The target is a lipocalin-like domain-containing protein from Bacteroidota.

Target sequence: MNNKIRITIFVVVLFTFSVYNVNAQTVDKDDLIKKWYLDTYKIGVEKYPPSKKEKNDYILFKKDMTFISMSEGKKESGVWMLNTNGNYIMMTDDKREKVKAYIRTLTPEVLALCFDIKEIREVEICYKSNL

Starting nanobody, numbered sequentially along its chain: QVQLVESVGGLVQPGDSLRLSCAASGPLFSISTIAWFRQVPGKEREFVSHITFKGSTNYADSVEGRFTISRDSAKRTVYLQMNTLAPEDTAAYYCAAPEPGSGGEENAREMDSWGQGTLVTVSS

Structure prediction before any mutation:
Amino acid sequence: MNNKIRITIFVVVLFTFSVYNVNAQTVDKDDLIKKWYLDTYKIGVEKYPPSKKEKNDYILFKKDMTFISMSEGKKESGVWMLNTNGNYIMMTDDKREKVKAYIRTLTPEVLALCFDIKEIREVEICYKSNL
Amino acid sequence: QVQLVESVGGLVQPGDSLRLSCAASGPLFSISTIAWFRQVPGKEREFVSHITFKGSTNYADSVEGRFTISRDSAKRTVYLQMNTLAPEDTAAYYCAAPEPGSGGEENAREMDSWGQGTLVTVSS
């Protein structure tokens, strides 16, 4: 086989693999099950650090479909469900209040959420994990 | 940047109530802490209260139980409800916002933006 055939096959595979990965990428709940530390707020293209009170903020998604949220030194807990069709997490706190958290990015190291809350709907909240 | 404008203050009697408002503009309001400070002439600005965008509040000991800070994000406004006013509450009141990510949000030196100030006078 000559090098021209190998190059053509490789390029086709890369192109289809890239298209396949973009179109077939779905969120799996197992990818969410870890502790996510608050890292950055993003508004449009601009990034802002958390405040001093938020330096230890996190969300822990657990396998039993419960969560713990640390927010400005205050723990809250509740239940979570993943909606793969809408690409969001439904979070219900211990006061039975529900919020949708739309997933913008999910990698092993990064979780970016937009909460469907009037005050912060425009804000992308970026979390980091320790692998 | 957050741009801040206080409501008009006033002259009141001891024991009266007064509500100040701080109108905020700019794209950073959604993630900003808004604080109230006050200043008596010849003295440094004194922390009064703050509210984070997540709703967490804190108060100086001198006003705790008498003053209430609140936030209406739809109106982009922070309020300071001042009850049981006394002559020692006479001051120029300022709203302020720290730079995002700054430490010590009760420290005037860490504030990035300030309102113009408004005078509150409690008769003696």
């Amino acid at each position: 086989m000559n090098n021209k055939i190998r190059i053509t096959i490789f390029v086709v595979v890369l192109f289809t693999f890239s298209v396949y990965n973009v179109n077939a990428q779905t969120v799996d709940k197992d990818d969410l099950i870890k502790k996510w530390y608050l890292d950055t707020y993003k508004i449009g293209v601009e990034k802002y650090p958390p405040s001093k009170k938020e330096k230890n903020d996190y969300i822990l998604f657990k396998k039993d479909m419960t969560f713990i949220s640390m927010s400005e030194g205050k723990k809250e807990s509740g239940v979570w469900m993943l909606n793969t069709n809408g690409n969001y997490i439904m979070m219900t706190d211990d006061k039975r209040e529900k919020v949708k958290a739309y997933i913008r990015t999910l990698t092993p190291e990064v979780l970016a959420l937009c909460f469907d809350i009037k005050e912060i709907r425009e804000v992308e909240i970026c979390y980091k994990s320790n692998l | 940047q957050v741009q801040l404008v206080e409501s008009v203050g006033g002259l009141v009697q001891p024991g009266d109530s007064l509500r100040l408002s701080c109108a905020a503009s700019g794209p950073l309001f959604s993630i900003s802490t808004i604080a109230w400070f006050r200043q008596v002439p010849g003295k440094e600005r004194e922390f009064v209260s703050h509210i984070t965008f997540k709703g967490s509040t804190n108060y100086a000991d001198s006003v705790e139980g008498r003053f209430t800070i609140s936030r209406d994000s739809a109106k982009r406004t922070v309020y300071l409800q001042m009850n049981t006013l006394a002559p020692e509450d006479t001051a120029a009141y300022y709203c302020a916002a720290p730079e995002p990510g700054s430490g010590g949000e009760e420290n005037a030196r860490e504030m990035d933006s300030w309102g113009q100030g408004t005078l509150v006078t409690v008769s003696s």

None of these binders has been made or tested; all structures and binding effects are predictions.

## Step 1: T52Y

Q: Should I prioritize T52Y when choosing which binders to make?

A: Yes, predicted binding rises. In the binder's CDR2, T52 touches and hydrogen-bonds to target E72. The larger tyrosine still lies against E72, also reaches target S51 and E54, and hydrogen-bonds to E54 instead. A broad ring with a polar tip seems to suit this polar patch. The variant becomes the reference, the best design so far, on which further changes are made.

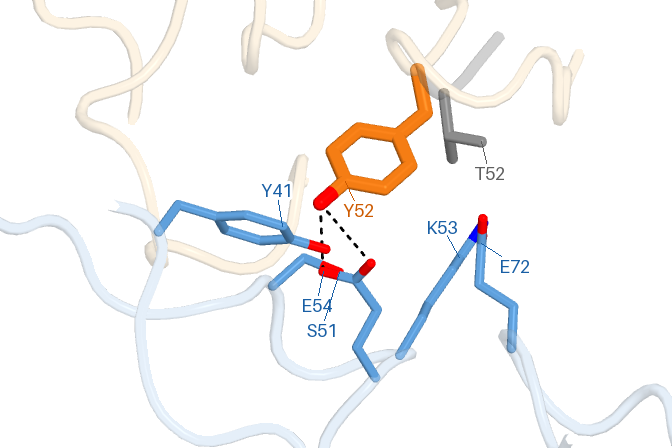
T52Y is shown with the old side chain in gray, the new one in orange, and target residues including S51, E54 and E72 in blue. In every panel, a dashed line is a polar contact in that particular model; some don't hold up in repeat predictions, and the text doesn't count them.

## Step 2: I31T

Q: What's I31T likely to do to binding?

A: Likely diminish it. I31 in CDR1 nestles among target Y41, I43, Y48 and V123, whereas threonine reaches only I43 and Y48. Other contacts rearrange: binder P27 replaces L28 against target Y48, and binder K54 loses its salt bridge to target D57. A smaller, polar side chain probably fills this hydrophobic patch less well, and I31 stays.

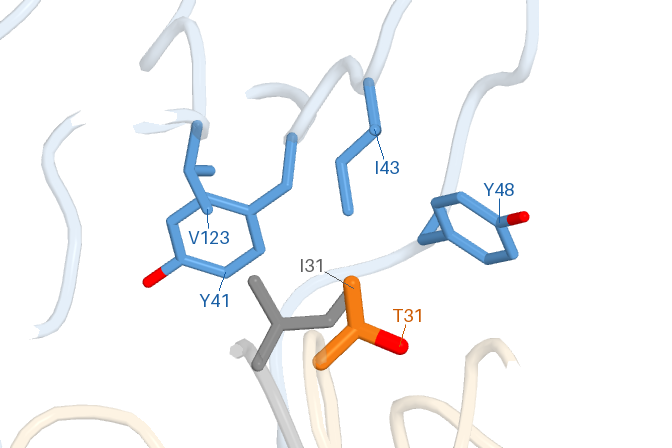
I31T is shown with target Y41, I43, Y48 and V123.

## Step 3: Y52L

Q: How does the Y52L variant compare with the reference in affinity?

A: It is predicted to fall far short. With leucine, the binder cannot be placed reliably on the target. Leucine has neither the flat ring that meets target S51, E54 and E72 nor the hydroxyl for a hydrogen bond, which suggests that hydrophobic bulk alone is not enough. Y52 is kept.

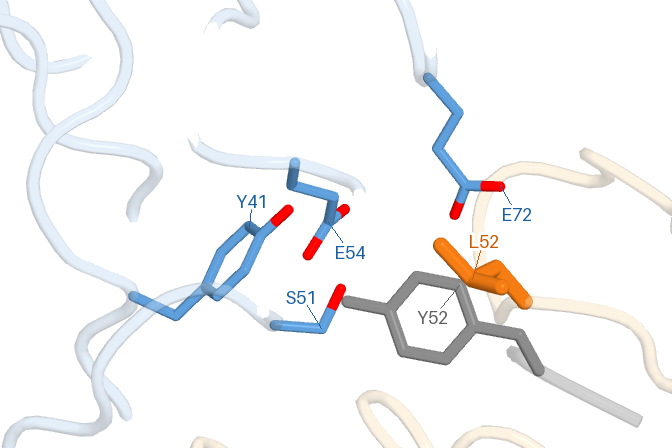
Y52L is shown with target Y41, S51, E54 and E72.

## Step 4: P100Y

Q: What happens to binding in the P100Y variant?

A: It likely goes down. P100 in CDR3 rests against target Y48. Tyrosine keeps that contact, touches target P49 and hydrogen-bonds to its backbone, while binder S30 and Y52 gain packing with target E122 and K53, respectively. These gains do not explain the decline. Proline's rigidity may help shape the loop, and P100 remains.

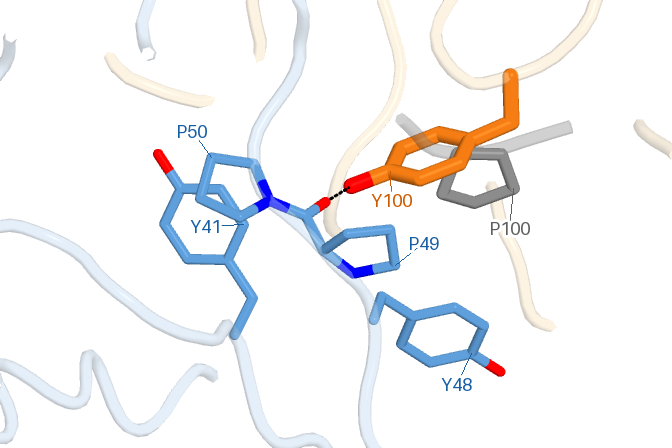
P100Y is shown with target Y41, Y48, P49 and P50.

## Step 5: Y52R

Q: Should Y52R be a priority among the binders to make?

A: No, predicted binding falls sharply. Arginine forms a salt bridge with target E72, but gives up tyrosine's contacts with target S51 and E54 and brings its positive charge close to target K53. Losing the ring probably costs more than the salt bridge returns, and repulsion may add to the cost. The reference keeps Y52.

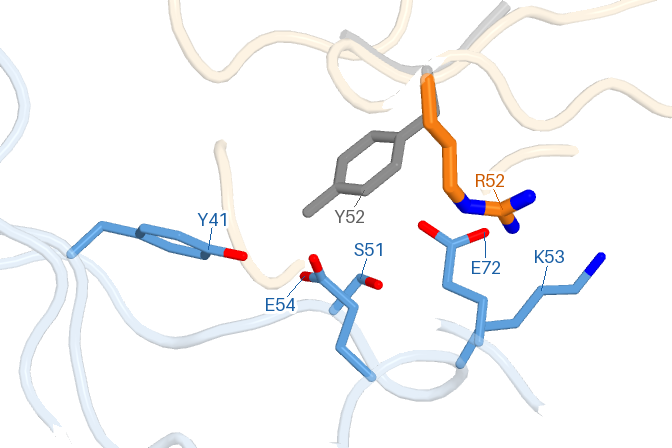
Y52R is shown with target S51, K53, E54 and E72.

## Step 6: S30A

Q: What's S30A likely to do to binding?

A: Likely enhance it. S30 in CDR1 hydrogen-bonds to target E122. Alanine loses that bond and only grazes target E119, I120 and V123, while binder K54 gains packing against target E54. Perhaps the hydrogen bond is worth little in competition with water, and a methyl group sits more easily beside the nonpolar residues. S30A joins T52Y in the reference.

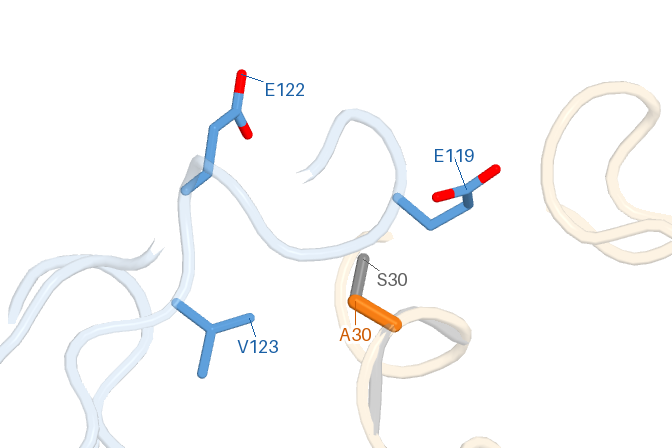
S30A is shown with target E119, E122 and V123.

## Step 7: S102G

Q: How does the affinity of the S102G variant compare with that of the reference?

A: It is expected to fall short. S102 in CDR3 has no lasting contact with the target, and glycine merely brushes target S51, so the contacts explain little. Glycine may make the loop more flexible and costlier to order on binding. S102 stays.

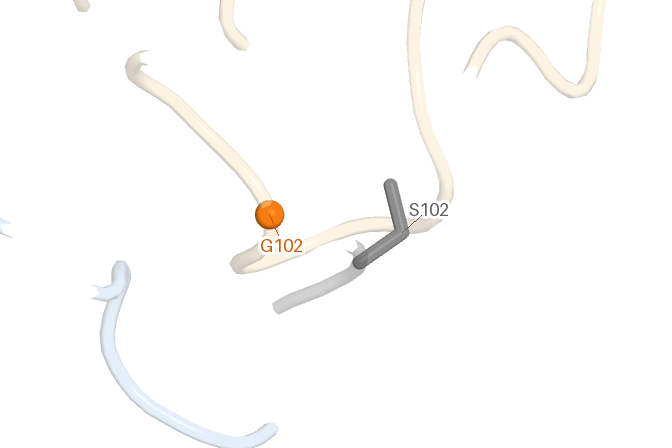
S102G is shown with no target residue near enough to draw.

## Step 8: S56P

Q: What happens to binding with S56P?

A: It likely drops steeply. In the reference, S56 in CDR2 hydrogen-bonds to target E72, while the proline variant yields no dependable bound arrangement. Proline has no hydroxyl or backbone NH to donate a hydrogen bond, and it may also distort the loop. The change is dropped.

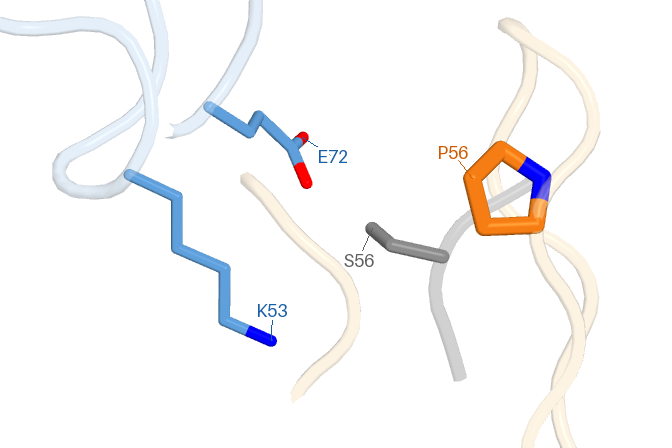
S56P is shown with target K53 and E72.

## Step 9: K54R

Q: Should I put K54R high on my list of binders to make?

A: No, predicted binding is much weaker. K54 in CDR2 forms salt bridges with target E54 and D57 and a hydrogen bond with target Y41. Arginine keeps these and adds a hydrogen bond to target S71, and binder A30 gains contact with target E122. Only the packing against E54 disappears, which hardly explains so large a fall. The site may accommodate lysine's compact tip better than arginine's broad one. K54 is retained.

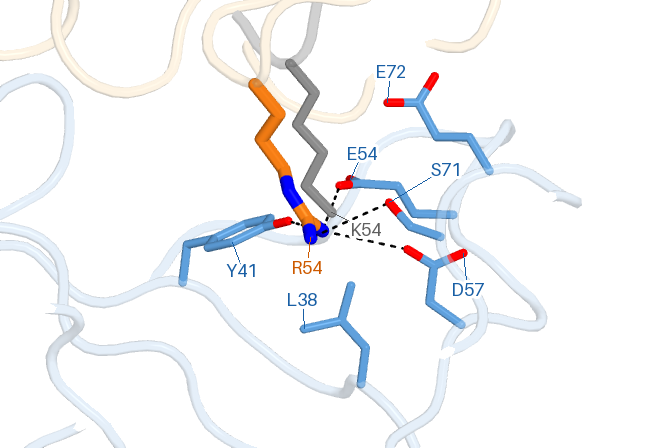
K54R is shown with target Y41, E54, D57 and S71.

## Step 10: Y52R

Q: With S30A now in place, what's Y52R likely to do to binding?

A: Likely diminish it greatly. This time arginine hydrogen-bonds to target S51 and forms salt bridges with target E54 and E72, while binder K54 loses its packing against E54. There is no close approach to target K53, so that repulsion cannot account for both arginine results. Loss of the tyrosine ring is the likelier common cause, and Y52 stays.

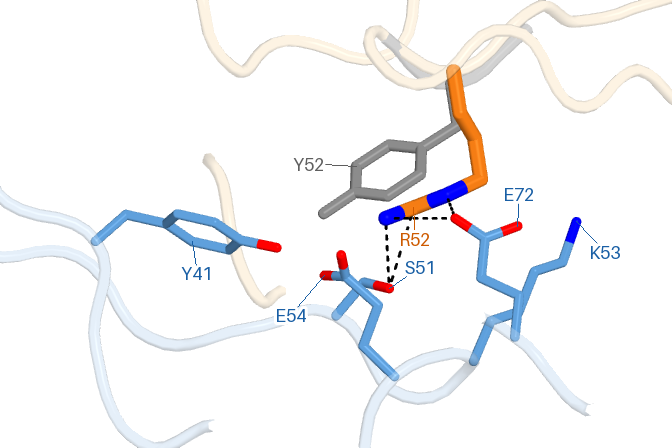
Y52R is shown with target Y41, S51, K53, E54 and E72.

## Step 11: G101L

Q: How does the G101L variant measure up to the reference in affinity?

A: It is predicted to fall well below it. G101 in CDR3 lightly skims target P49, P50 and S51, and with leucine no trustworthy complex emerges. There may be no room for a bulky side chain beside this target loop, or CDR3 may need backbone angles that glycine adopts most easily. G101 is kept.

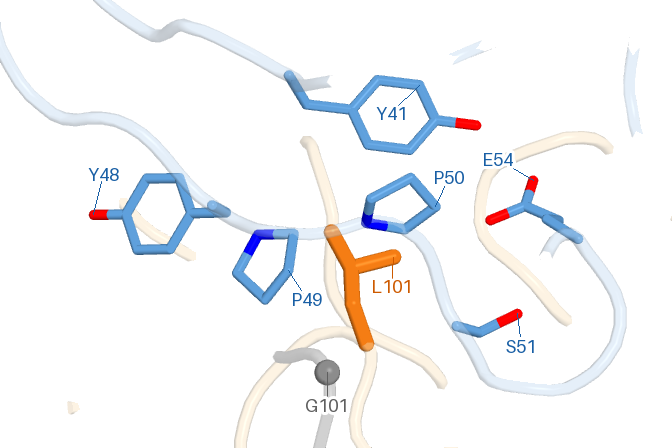
G101L is shown with target residues including P49, P50 and S51.

## Step 12: E99P

Q: What happens to binding in the E99P variant?

A: It likely goes up. Neither glutamate nor proline at this CDR3 position makes a persistent contact with the target, so any effect is presumably indirect. A proline beside binder P100 may stiffen the loop in a useful shape, or removing the negative charge may help. E99P enters the reference alongside S30A/T52Y.

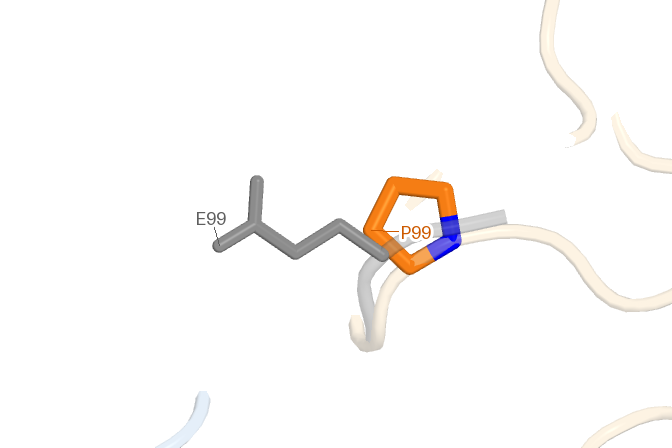
E99P is shown with no target residue within drawing range.

## Step 13: F53L

Q: Should I prioritize making the F53L variant?

A: No, predicted binding falls. F53 in CDR2 lies against target Y41 and I120, but leucine leaves both for target E54. Binder Y52 loses its contacts with E54, and binder K54 loses its hydrogen bond to Y41. New contacts from K54 to target E72 and from binder S56 to target K53 apparently do not compensate. The aromatic ring may help seat the whole loop, and F53 remains.

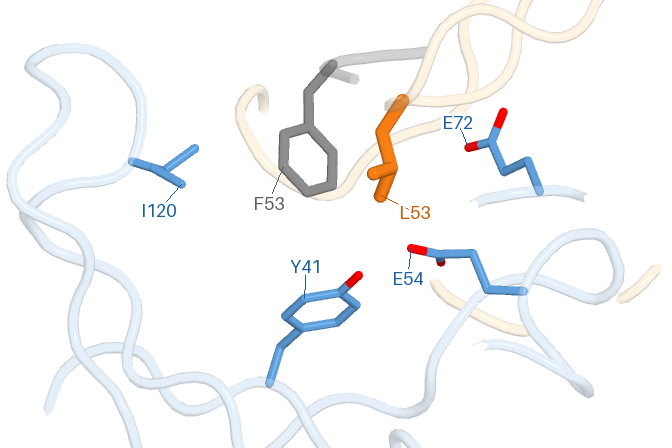
F53L is shown with target Y41, E54, E72 and I120.

## Step 14: S56G

Q: What's the likely effect of S56G on binding?

A: Likely a large decrease. Glycine removes the serine side chain beside target E72, and the variant has no convincing placement on the target. Since rigid proline and flexible glycine both fare badly, the hydrogen bond to E72 probably matters, although either change could also upset the loop's shape. S56 stays.

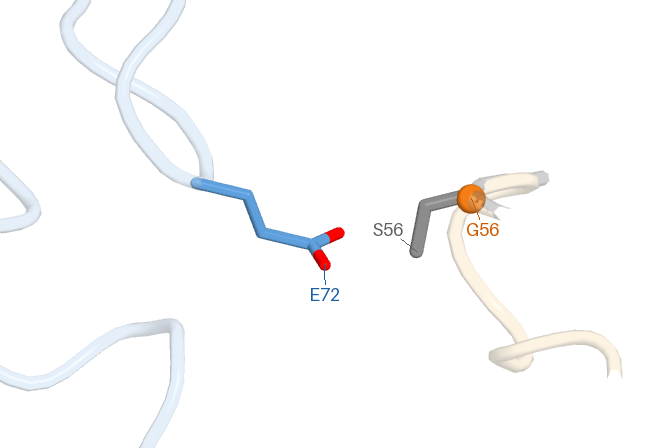
S56G is laid onto the earlier design's pose beside target E72.

## Step 15: K54Y

Q: Where does the K54Y variant stand against the reference in affinity?

A: It is expected to trail far behind, and its bound position is uncertain. Neutral, bulky tyrosine cannot reproduce lysine's salt bridges with target E54 and D57. Together with K54R, this suggests that the site needs both a positive charge and a slender shape. K54 is kept.

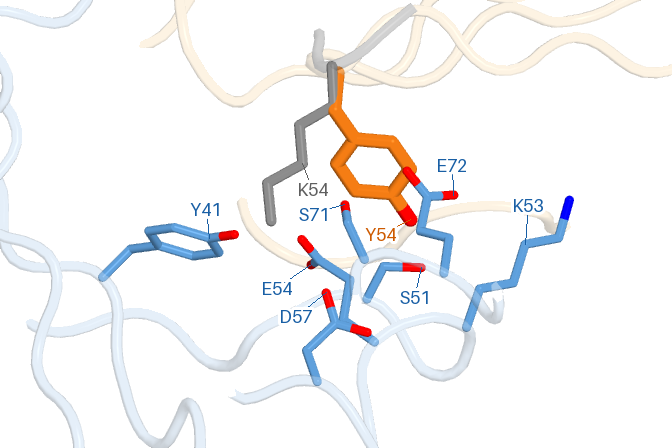
K54Y is laid onto the earlier design's pose, with target residues including Y41, E54 and D57.

## Step 16: P100L

Q: What happens to binding with P100L?

A: It likely goes down a long way. Leucine still meets target Y48, as proline does, but the binder shifts on the target. As with P100Y, keeping that contact is not enough, which points to a role for proline's constrained backbone. P100 stays.

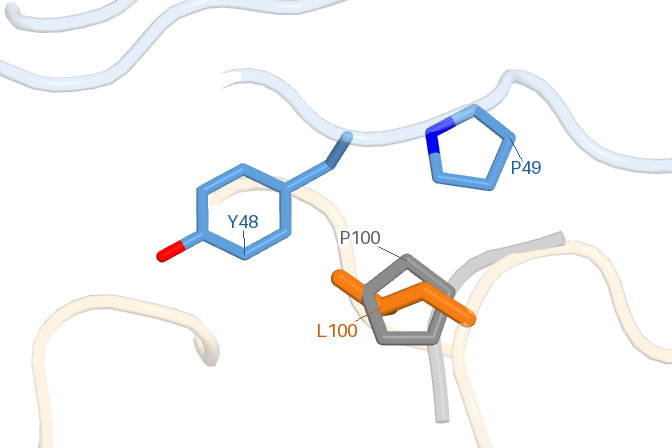
P100L is shown with target Y48 and P49.

## The resulting design

The best design is S30A/T52Y/E99P, with a confidently modelled interface and far better predicted binding than the starting nanobody.

Final sequence: QVQLVESVGGLVQPGDSLRLSCAASGPLFAISTIAWFRQVPGKEREFVSHIYFKGSTNYADSVEGRFTISRDSAKRTVYLQMNTLAPEDTAAYYCAAPPPGSGGEENAREMDSWGQGTLVTVSS

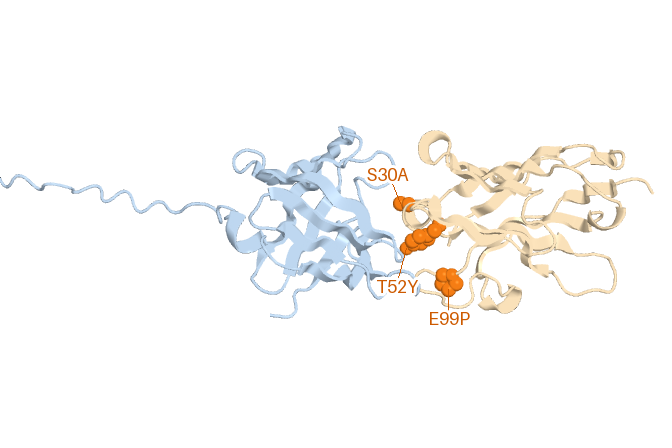
The final complex is shown with the target in pale blue, the binder in pale orange and the S30A/T52Y/E99P side chains as orange spheres.

The predictions favor a CDR2 closely matched to the target's acidic patch. Binder position 52 calls for tyrosine against target S51, E54 and E72, and position 53 for an aromatic ring against Y41 and I120. Position 54 calls for lysine paired with E54 and D57, and position 56 for serine bonded to E72.

In CDR1, the favored residues are a hydrophobic isoleucine at 31, among target Y41, I43, Y48 and V123, and alanine over serine at 30. In CDR3 they are prolines at 99 and 100, glycine at 101 and serine at 102, probably in large part for loop shape.

The predictions argue against leucine or arginine at 52, leucine at 53, larger side chains at 54, 100 or 101, a smaller polar one at 31, proline or glycine at 56, and glycine at 102. Extra hydrogen bonds or salt bridges alone do not ensure better predicted binding to this target; side-chain shape and loop conformation appear to matter at least as much.